User: The target is UPF0102 protein GX276_04495, from a Clostridiaceae bacterium.

Target sequence: MRTLTCKQNIIKGQVAEQAAVDYLVGLGYQILARNYRVHRLGELDLIAELEGKLTVVEVKARHRADLYGGLESSITPAKLRRIRRTTSFYLQENRLMHKDVYILAIFVKIDQWGKSTELSVVPIEWR

Starting minibinder: MSREELKDGEPSLEEMRHMIISLKGLSKGEPQKVRYIFLVREGDEVKEASLTATMSPEDIRRVLEMAASGASASEILEAIRRSQQ

The predicted pose of the binder on its target:
Amino acid sequence: MRTLTCKQNIIKGQVAEQAAVDYLVGLGYQILARNYRVHRLGELDLIAELEGKLTVVEVKARHRADLYGGLESSITPAKLRRIRRTTSFYLQENRLMHKDVYILAIFVKIDQWGKSTELSVVPIEWR
Amino acid sequence: MSREELKDGEPSLEEMRHMIISLKGLSKGEPQKVRYIFLVREGDEVKEASLTATMSPEDIRRVLEMAASGASASEILEAIRRSQQ
């Protein structure tokens, strides 16, 4: 039971991530990294670039209606601090500390057949 | 820009909390019909104001970057309106 549920959540996460990638590529972004992880600091779902600007993307396999109950339940202040620290490490390691950075949260609705049906993009201030 | 403009009986945007861009389907490189949703505080309530516009990928990206940089709802709405001219 729990193993099957974990596999289902992993599959939904992969579908959501791919939908987010397809959307960003359709807007002209280049994907620089997926699932970038720094031990003991955190993980970034996607790192994208367009016209010399970096965008860090957090992807959630859930509908935006859950956001009205509280963005912080999906993306807490602690999570944002971890995203910012992990991003700073990426920038330093790649000599990109001069780049403008933006944060997006992308919520992907997955239907009962495992298909993405709607994307909701929430821009978040870098600070 | 569609006929669904925010200025027709919409709440004040001075206390905008979030901008959400809602999309159905994917489109490569072509203008897309996009619904912009603004969550705004009006007194003790959180209300939703929205508008729909067909916008190029470049204009959508610019709006996203403006919002992520802390642009006001008025600045974002003006950018959307300008993209429709």

Advisor: All structures and outcomes here are computed, not measured, with each effect coming from a comparison of predicted interfaces.

User: The binder's Met19, in its first strand, touches the target's Pro123. Its loop residue Leu23 rests on the target's Tyr23 and makes a backbone hydrogen bond with Leu119. Is binding preserved, improved or reduced with phenylalanine in place of both?

Advisor: Preserved, in the prediction. Phe19 still touches Pro123, while Phe23 finds no stable partner. The contacts don't explain why that loss costs nothing overall. The starting design remains the template, the best so far.

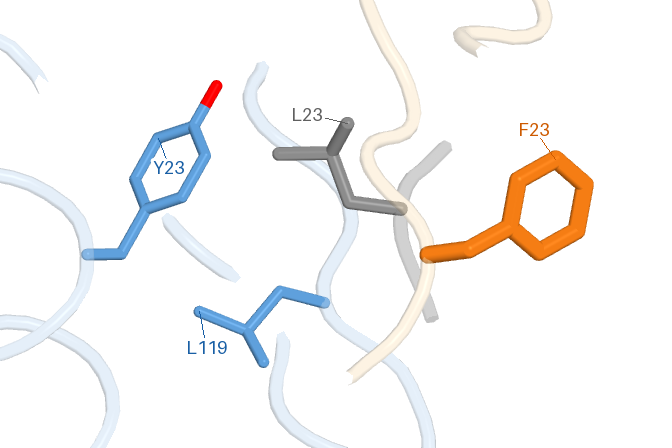
Phenylalanine in place of Leu23, near the target's Tyr23 and Leu119, with the old side chain gray, the new orange and target residues blue. The close-ups each come from a single predicted structure, whose polar contacts are dashed; the description keeps to bonds found in a majority of the models.

User: In the first strand, Ile20 contacts the target's Arg64, Ser120 and Val122, and Ile21 pairs backbones with Val121. Would methionine in place of Ile20 and glutamine in place of Ile21 reinforce the interaction?

Advisor: No, it is likely undermined severely, and the mutant cannot be placed reliably. Losing two beta-branched residues, which favor strands, may loosen the pairing.

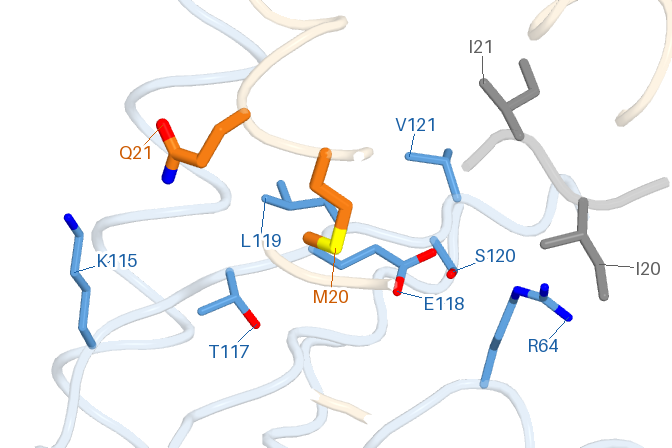
Methionine at 20 and glutamine at 21, overlaid on the template's pose near the target's Arg64, Ser120 and Val121.

User: Loop residue Gly25 has no lasting contact. Arg61, in the first helix, touches the target's Tyr29 and Leu50 and forms a salt bridge with Glu51. How do serine in place of Gly25 and methionine in place of Arg61 change binding?

Advisor: They erode predicted binding. Ser25 contacts nothing, and Met61 keeps only Leu50. The binder's Glu65 now sits near the target's Glu51, so losing the positive charge may expose a repulsion, though serine could contribute.

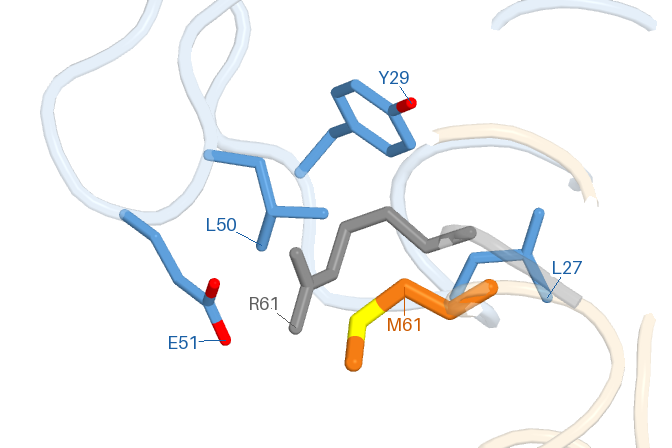
Methionine in place of Arg61, near the target's Tyr29, Leu50 and Glu51.

User: Does the binder do better with only phenylalanine in place of Met19, the residue against the target's Pro123?

Advisor: No, it is predicted to do worse. The pose shifts as Phe19 meets the target's Val121 and Pro123 and hydrogen-bonds to Val121's backbone. The binder's Leu26 leaves the target's Asp22, and Ile37 leaves Arg64, perhaps outweighing the gain.

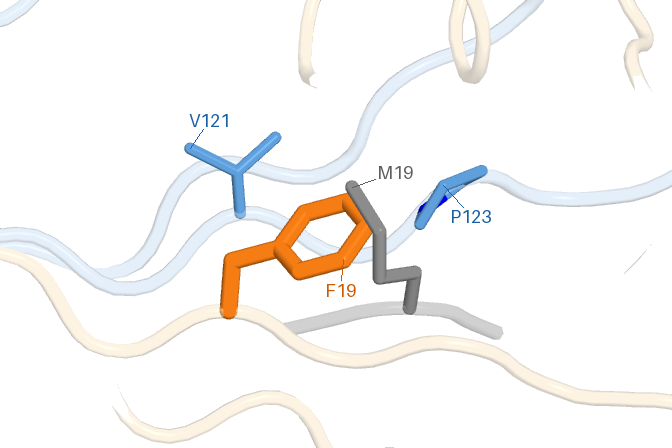
Phenylalanine in place of Met19, near the target's Val121 and Pro123, with the old binder overlaid on the new pose.

User: Ile21 pairs with the target's Val121, and its neighbor Ser22 hydrogen-bonds to the target's Glu118. How would glutamate in place of Ile21 and aspartate in place of Ser22 change engagement?

Advisor: They greatly weaken predicted engagement, leaving no trustworthy pose. Acids near Glu118 probably repel it, and aspartate suits strands poorly.

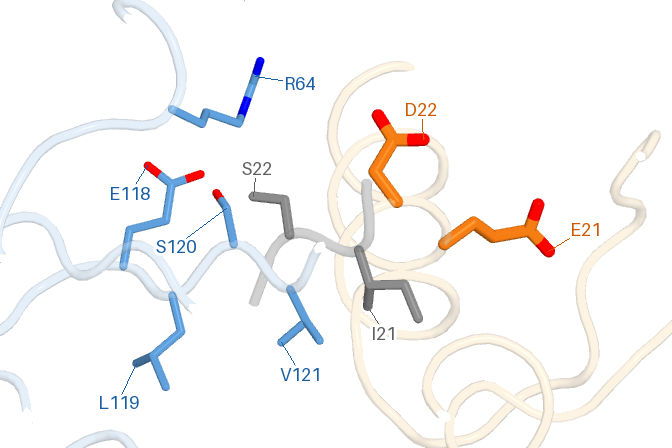
Glutamate at 21 and aspartate at 22, overlaid on the template's pose near the target's Glu118 and Val121.

User: His18, in the first strand, leans on the target's Leu71. Is binding preserved, improved or reduced with leucine in place of His18?

Advisor: Predicted binding is preserved, so the template stands. Leu18 touches the target's Pro123 instead, and the binder's Met19 gains Leu67, Ser120 and Val122, while Ile37 loses Arg64. The trades seem to cancel.

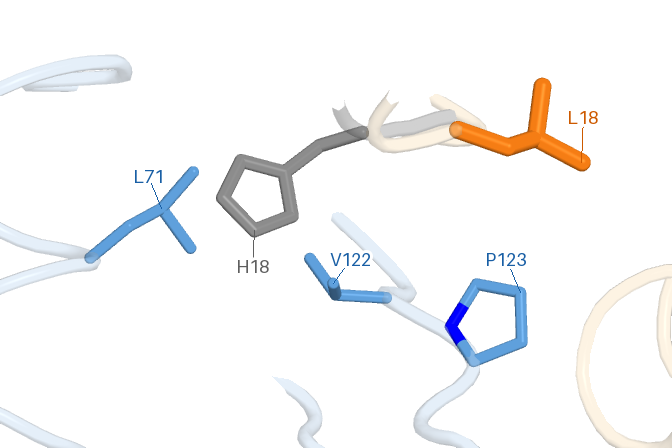
Leucine in place of His18, near the target's Leu71, Val122 and Pro123.

User: Ile37, in the second strand, lies against the target's Arg64. Would leucine in place of Ile37 reinforce the interaction?

Advisor: No, it is likely undermined. Leu37 makes no consistent contact, and the binder's Glu65 loses the target's Tyr102. Isoleucine's branching may support this strand better.

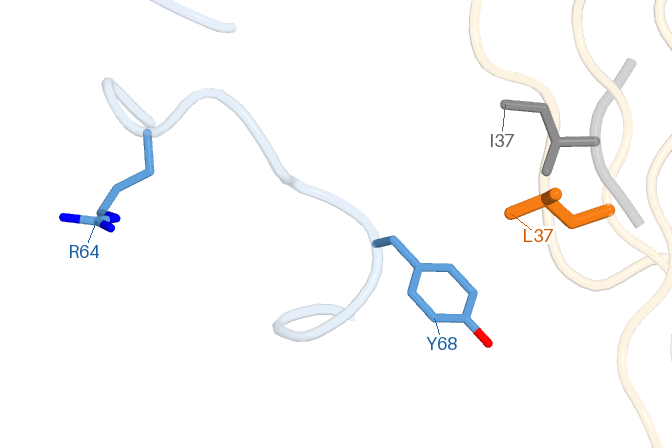
Leucine in place of Ile37, near the target's Arg64 and Tyr68.

User: Ala68, in the first helix, touches the target's Tyr102. How does leucine in place of Ala68 change binding?

Advisor: It boosts predicted binding, and this mutant becomes the template. The pose adjusts, and Leu68 spans the target's Tyr102 and Pro123. The larger side chain probably covers nonpolar surface beyond alanine's reach.

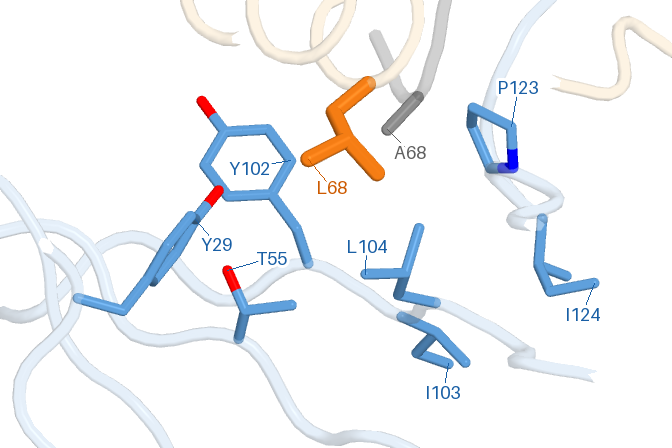
Leucine in place of Ala68, near the target's Tyr102, Leu104 and Pro123.

User: Ile20 now contacts the target's Leu67, Ser120 and Val122, while Arg35, in the second strand, sits near the target's like-charged Arg64. Does the binder do better with aspartate in place of both?

Advisor: No, far worse by prediction. The pose moves, Asp20 only grazes the target's Tyr68, Val121 and Val122, and Asp35 forms no salt bridge. A charge on that largely nonpolar patch is a plausible cause, though the mutations aren't separated.

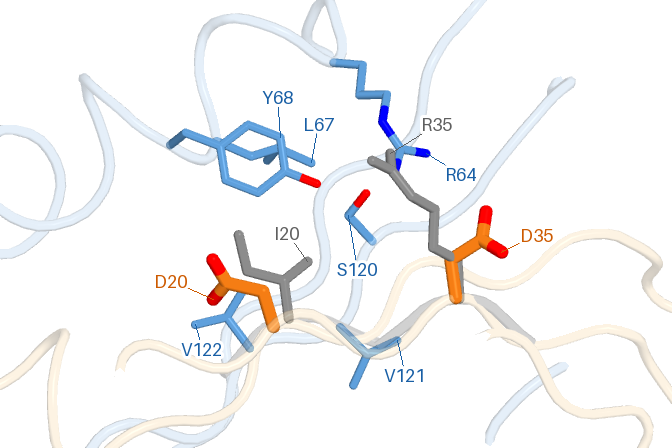
Aspartates at 20 and 35, near the target's Arg64, Leu67 and Val122.

User: How would valine in place of Ile21, whose backbone bonds to the target's Val121, change engagement?

Advisor: It strengthens predicted engagement and joins the template. The backbone bond stays, the binder's Leu64 regains the target's Val121, and Leu68 reaches Leu104, although Ile60 loses Leu27. Valine keeps the branching with less bulk, perhaps letting the helix settle.

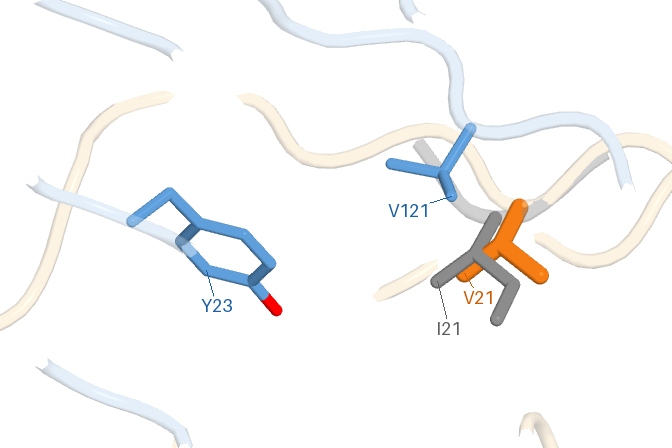
Valine in place of Ile21, near the target's Tyr23 and Val121.

User: Met16, in the first strand, touches the target's Trp126, and Ala67, in the first helix, touches Pro123. Is binding preserved, improved or reduced with tyrosine in place of Met16 and arginine in place of Ala67?

Advisor: Preserved, as modelled, and neither is kept. Arg67 holds Pro123 and adds a salt bridge to the target's Glu125, but Tyr16 and other binder residues let go of Trp126, possibly offsetting it.

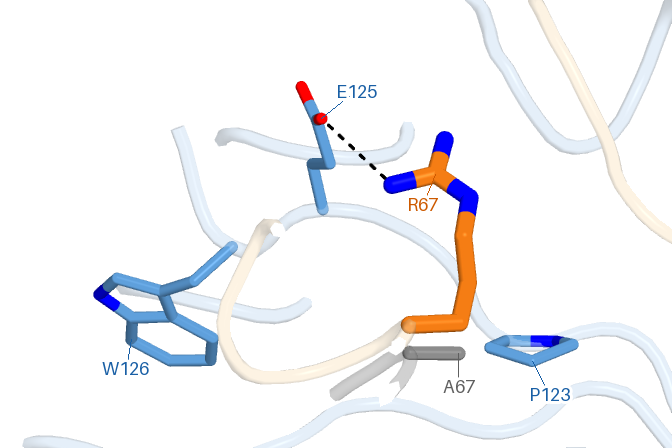
Arginine in place of Ala67, near the target's Pro123, Glu125 and Trp126.

User: Leu64, in the first helix, rests on the target's Val121. Would methionine in place of Leu64 reinforce the interaction?

Advisor: No, it is likely undermined badly. Met64 turns to the target's Leu27, Tyr29 and Leu104, and the pose shifts, costing contacts with Trp126 and the salt bridge from the binder's Arg41 to Glu72. Local packing seems to come at the wider interface's expense.

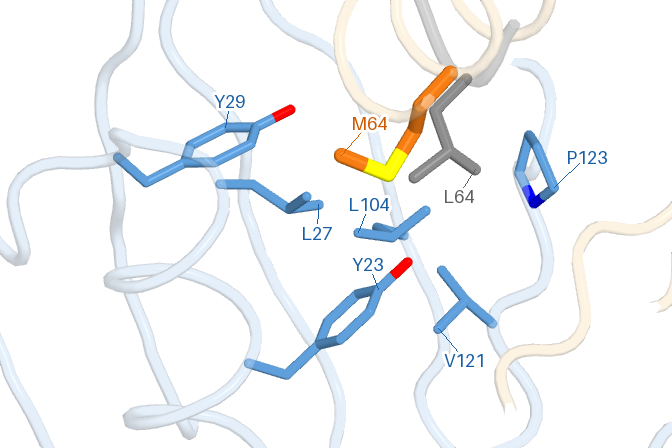
Methionine in place of Leu64, near the target's Leu27, Tyr29, Leu104 and Val121.

User: His18 touches the target's Leu71, and Met19 its Pro123 and Trp126. How do glycine in place of His18 and phenylalanine in place of Met19 change binding?

Advisor: They boost predicted binding, and both enter the template. Gly18 merely brushes the target, while Phe19 contacts the target's Tyr23 and Val121 and takes over Val21's backbone bond to Val121. The strand apparently slides by two residues. Phenylalanine alone fared worse earlier, so the gain may depend on glycine or the intervening mutations.

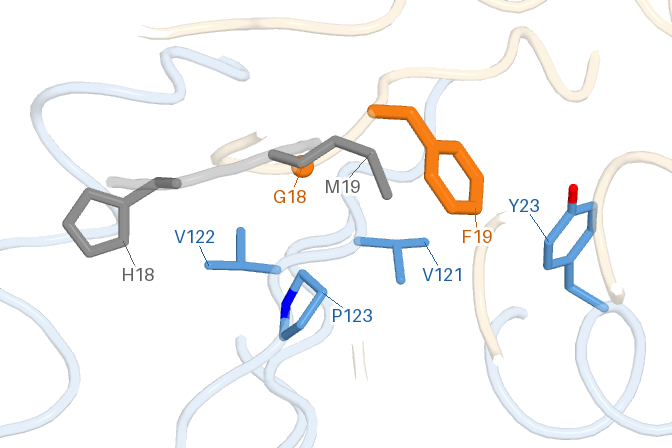
Glycine at 18 and phenylalanine at 19, near the target's Tyr23 and Val121, with the old binder overlaid on the new pose.

User: Arg17, in the first strand, only skims the target's Leu67, Leu71 and Val121 to Pro123. Does the binder do better with valine in place of Arg17?

Advisor: No, it is predicted to do far worse. Val17 has no stable contact, and the strand slips back, with Val21 replacing Phe19 opposite the target's Val121. Arginine may help hold the alignment, though its light contacts don't show how.

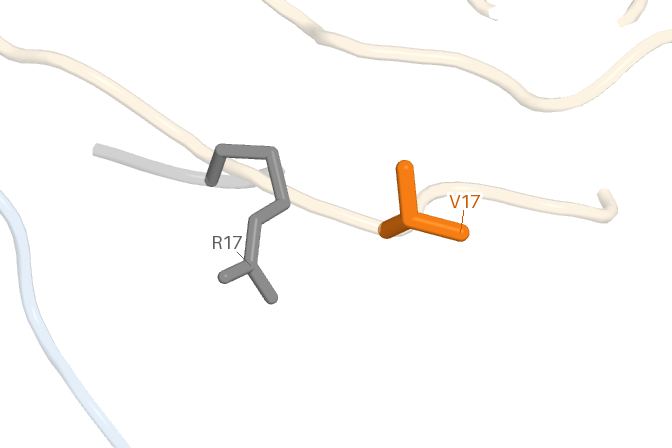
Valine in place of Arg17, with the old binder overlaid on the new pose and no target residue near enough to draw.

User: In the first helix, Pro57 grazes the target's Gly26 and Leu27, and Leu64 now touches Leu104. How would leucine in place of Pro57 and glutamine in place of Leu64 change engagement?

Advisor: They strengthen predicted engagement, giving a new template. Leu57 settles onto Gly26 and Leu27, and Gln64 hydrogen-bonds to the target's Tyr23 and Tyr29. Its amide can satisfy tyrosine hydroxyls as methionine could not, but neither mutation can be credited alone.

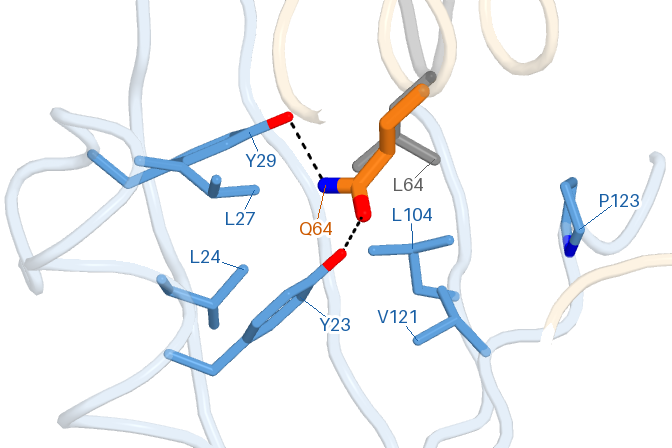
Glutamine in place of Leu64, near the target's Tyr23, Tyr29 and Leu104.

User: Val21 now touches the target's Tyr23 and pairs with Leu119. Leu23 lies along the target's Ser116 to Leu119, bonding to Thr117's backbone. Is binding preserved, improved or reduced with tyrosine in place of Val21 and methionine in place of Leu23?

Advisor: Reduced, in the prediction. The strand returns to its older alignment, with Tyr21 paired to the target's Val121 and Met23 to Leu119, and Phe19 loses Val121. Tyrosine may be too bulky for valine's spot, though methionine could share responsibility.

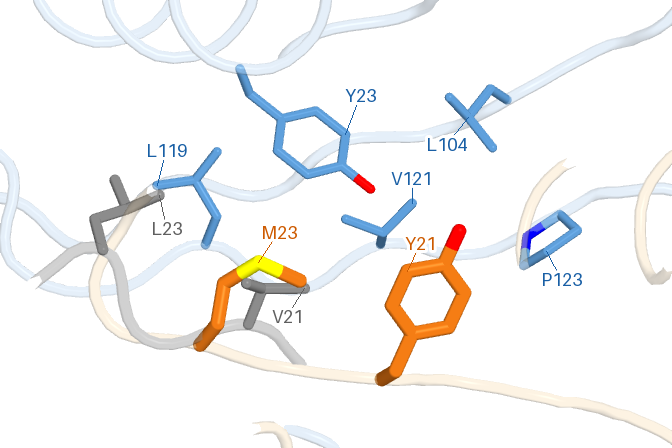
Tyrosine at 21 and methionine at 23, near the target's Tyr23, Leu119 and Val121, with the old binder overlaid on the new pose.

User: Met1, at the binder's tip, touches the target's Tyr68. Would glutamate in place of Met1 reinforce the interaction?

Advisor: No, it is likely left as is, and the template stays. Glu1 drops the contact, which suggests it matters little.

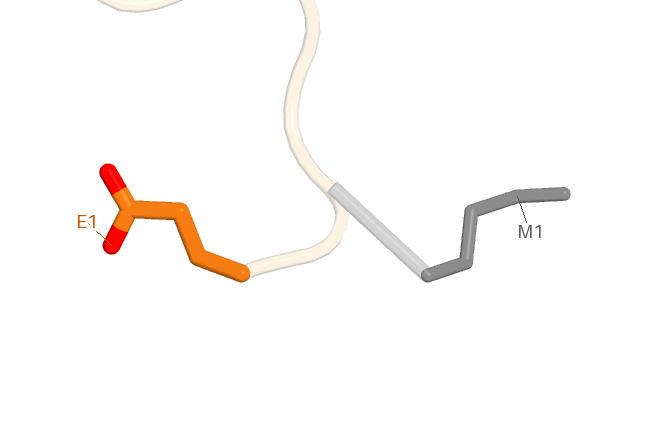
Glutamate in place of Met1, with the old binder overlaid on the new pose and no target residue within drawing range.

User: Ile20 now contacts the target's Glu118 and Ser120, and Ile60, in the first helix, its Tyr23 and Leu27. How does valine in place of both change binding?

Advisor: It leaves predicted binding as is, so neither is adopted. Val20 keeps Glu118, and Val60 keeps both partners. Branched, nonpolar character seems to matter more than exact size here.

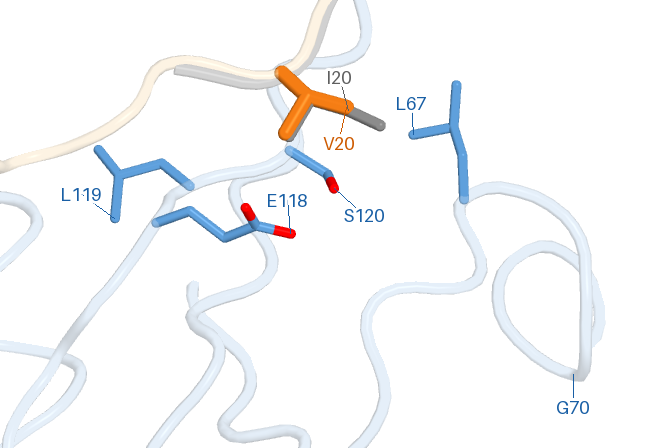
Valine in place of Ile20, near the target's Glu118 and Ser120.

User: Loop residue Ser2 has no regular partner, and Ile60 sits on the target's Tyr23 and Leu27. Does the binder do better with lysine in place of Ser2 and arginine in place of Ile60?

Advisor: No, worse by prediction. Lys2 stays unengaged, Arg60 only brushes Leu27, and the binder's Val21 loses the target's Tyr23. A long, charged side chain probably disrupts this nonpolar cluster.

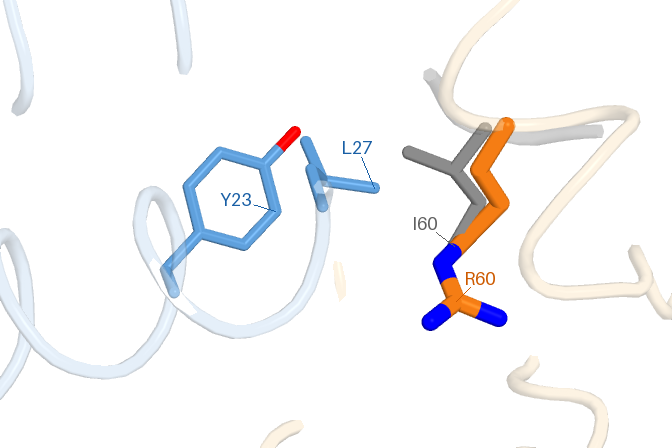
Arginine in place of Ile60, near the target's Tyr23 and Leu27.

User: Which design is best overall?

Advisor: The template carrying Gly18, Phe19, Val21, Leu57, Gln64 and Leu68. It is predicted to bind far better than the start, with a confidently modelled interface.

Its sequence: MSREELKDGEPSLEEMRGFIVSLKGLSKGEPQKVRYIFLVREGDEVKEASLTATMSLEDIRRVQEMALSGASASEILEAIRRSQQ

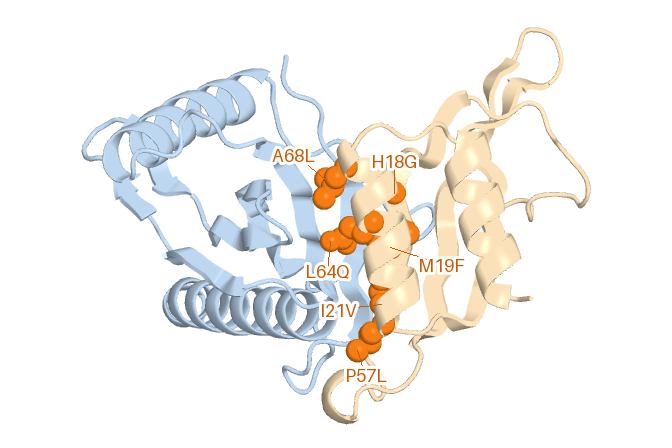
The final complex, with the target pale blue, the binder pale orange and side chains that differ from the start as orange spheres.

User: What does this target want from a binder?

Advisor: The predictions favor a strand paired along the target's edge, with the binder's Phe19, Val21 and Leu23 bonded to the backbones of the target's Val121, Leu119 and Thr117. They favor branched, nonpolar side chains at binder positions 20, 21 and 37, arginine at 17, and Gly18 accompanying Phe19.

On the helix, they favor aliphatic side chains at 57 and 60 against the target's Leu27, and leucine at 68 over the target's Tyr102, Leu104 and Pro123. In between, the binder's Gln64 hydrogen-bonds to the target's Tyr23 and Tyr29, Glu65 forms a salt bridge with Lys53, and Arg61 lies on Leu27 and Leu50.

They disfavor valine at 17 and methionine at 64. Judging from paired mutations, they also disfavor acids at 20 to 22, glutamine or tyrosine at 21, methionine at 61 and arginine at 60.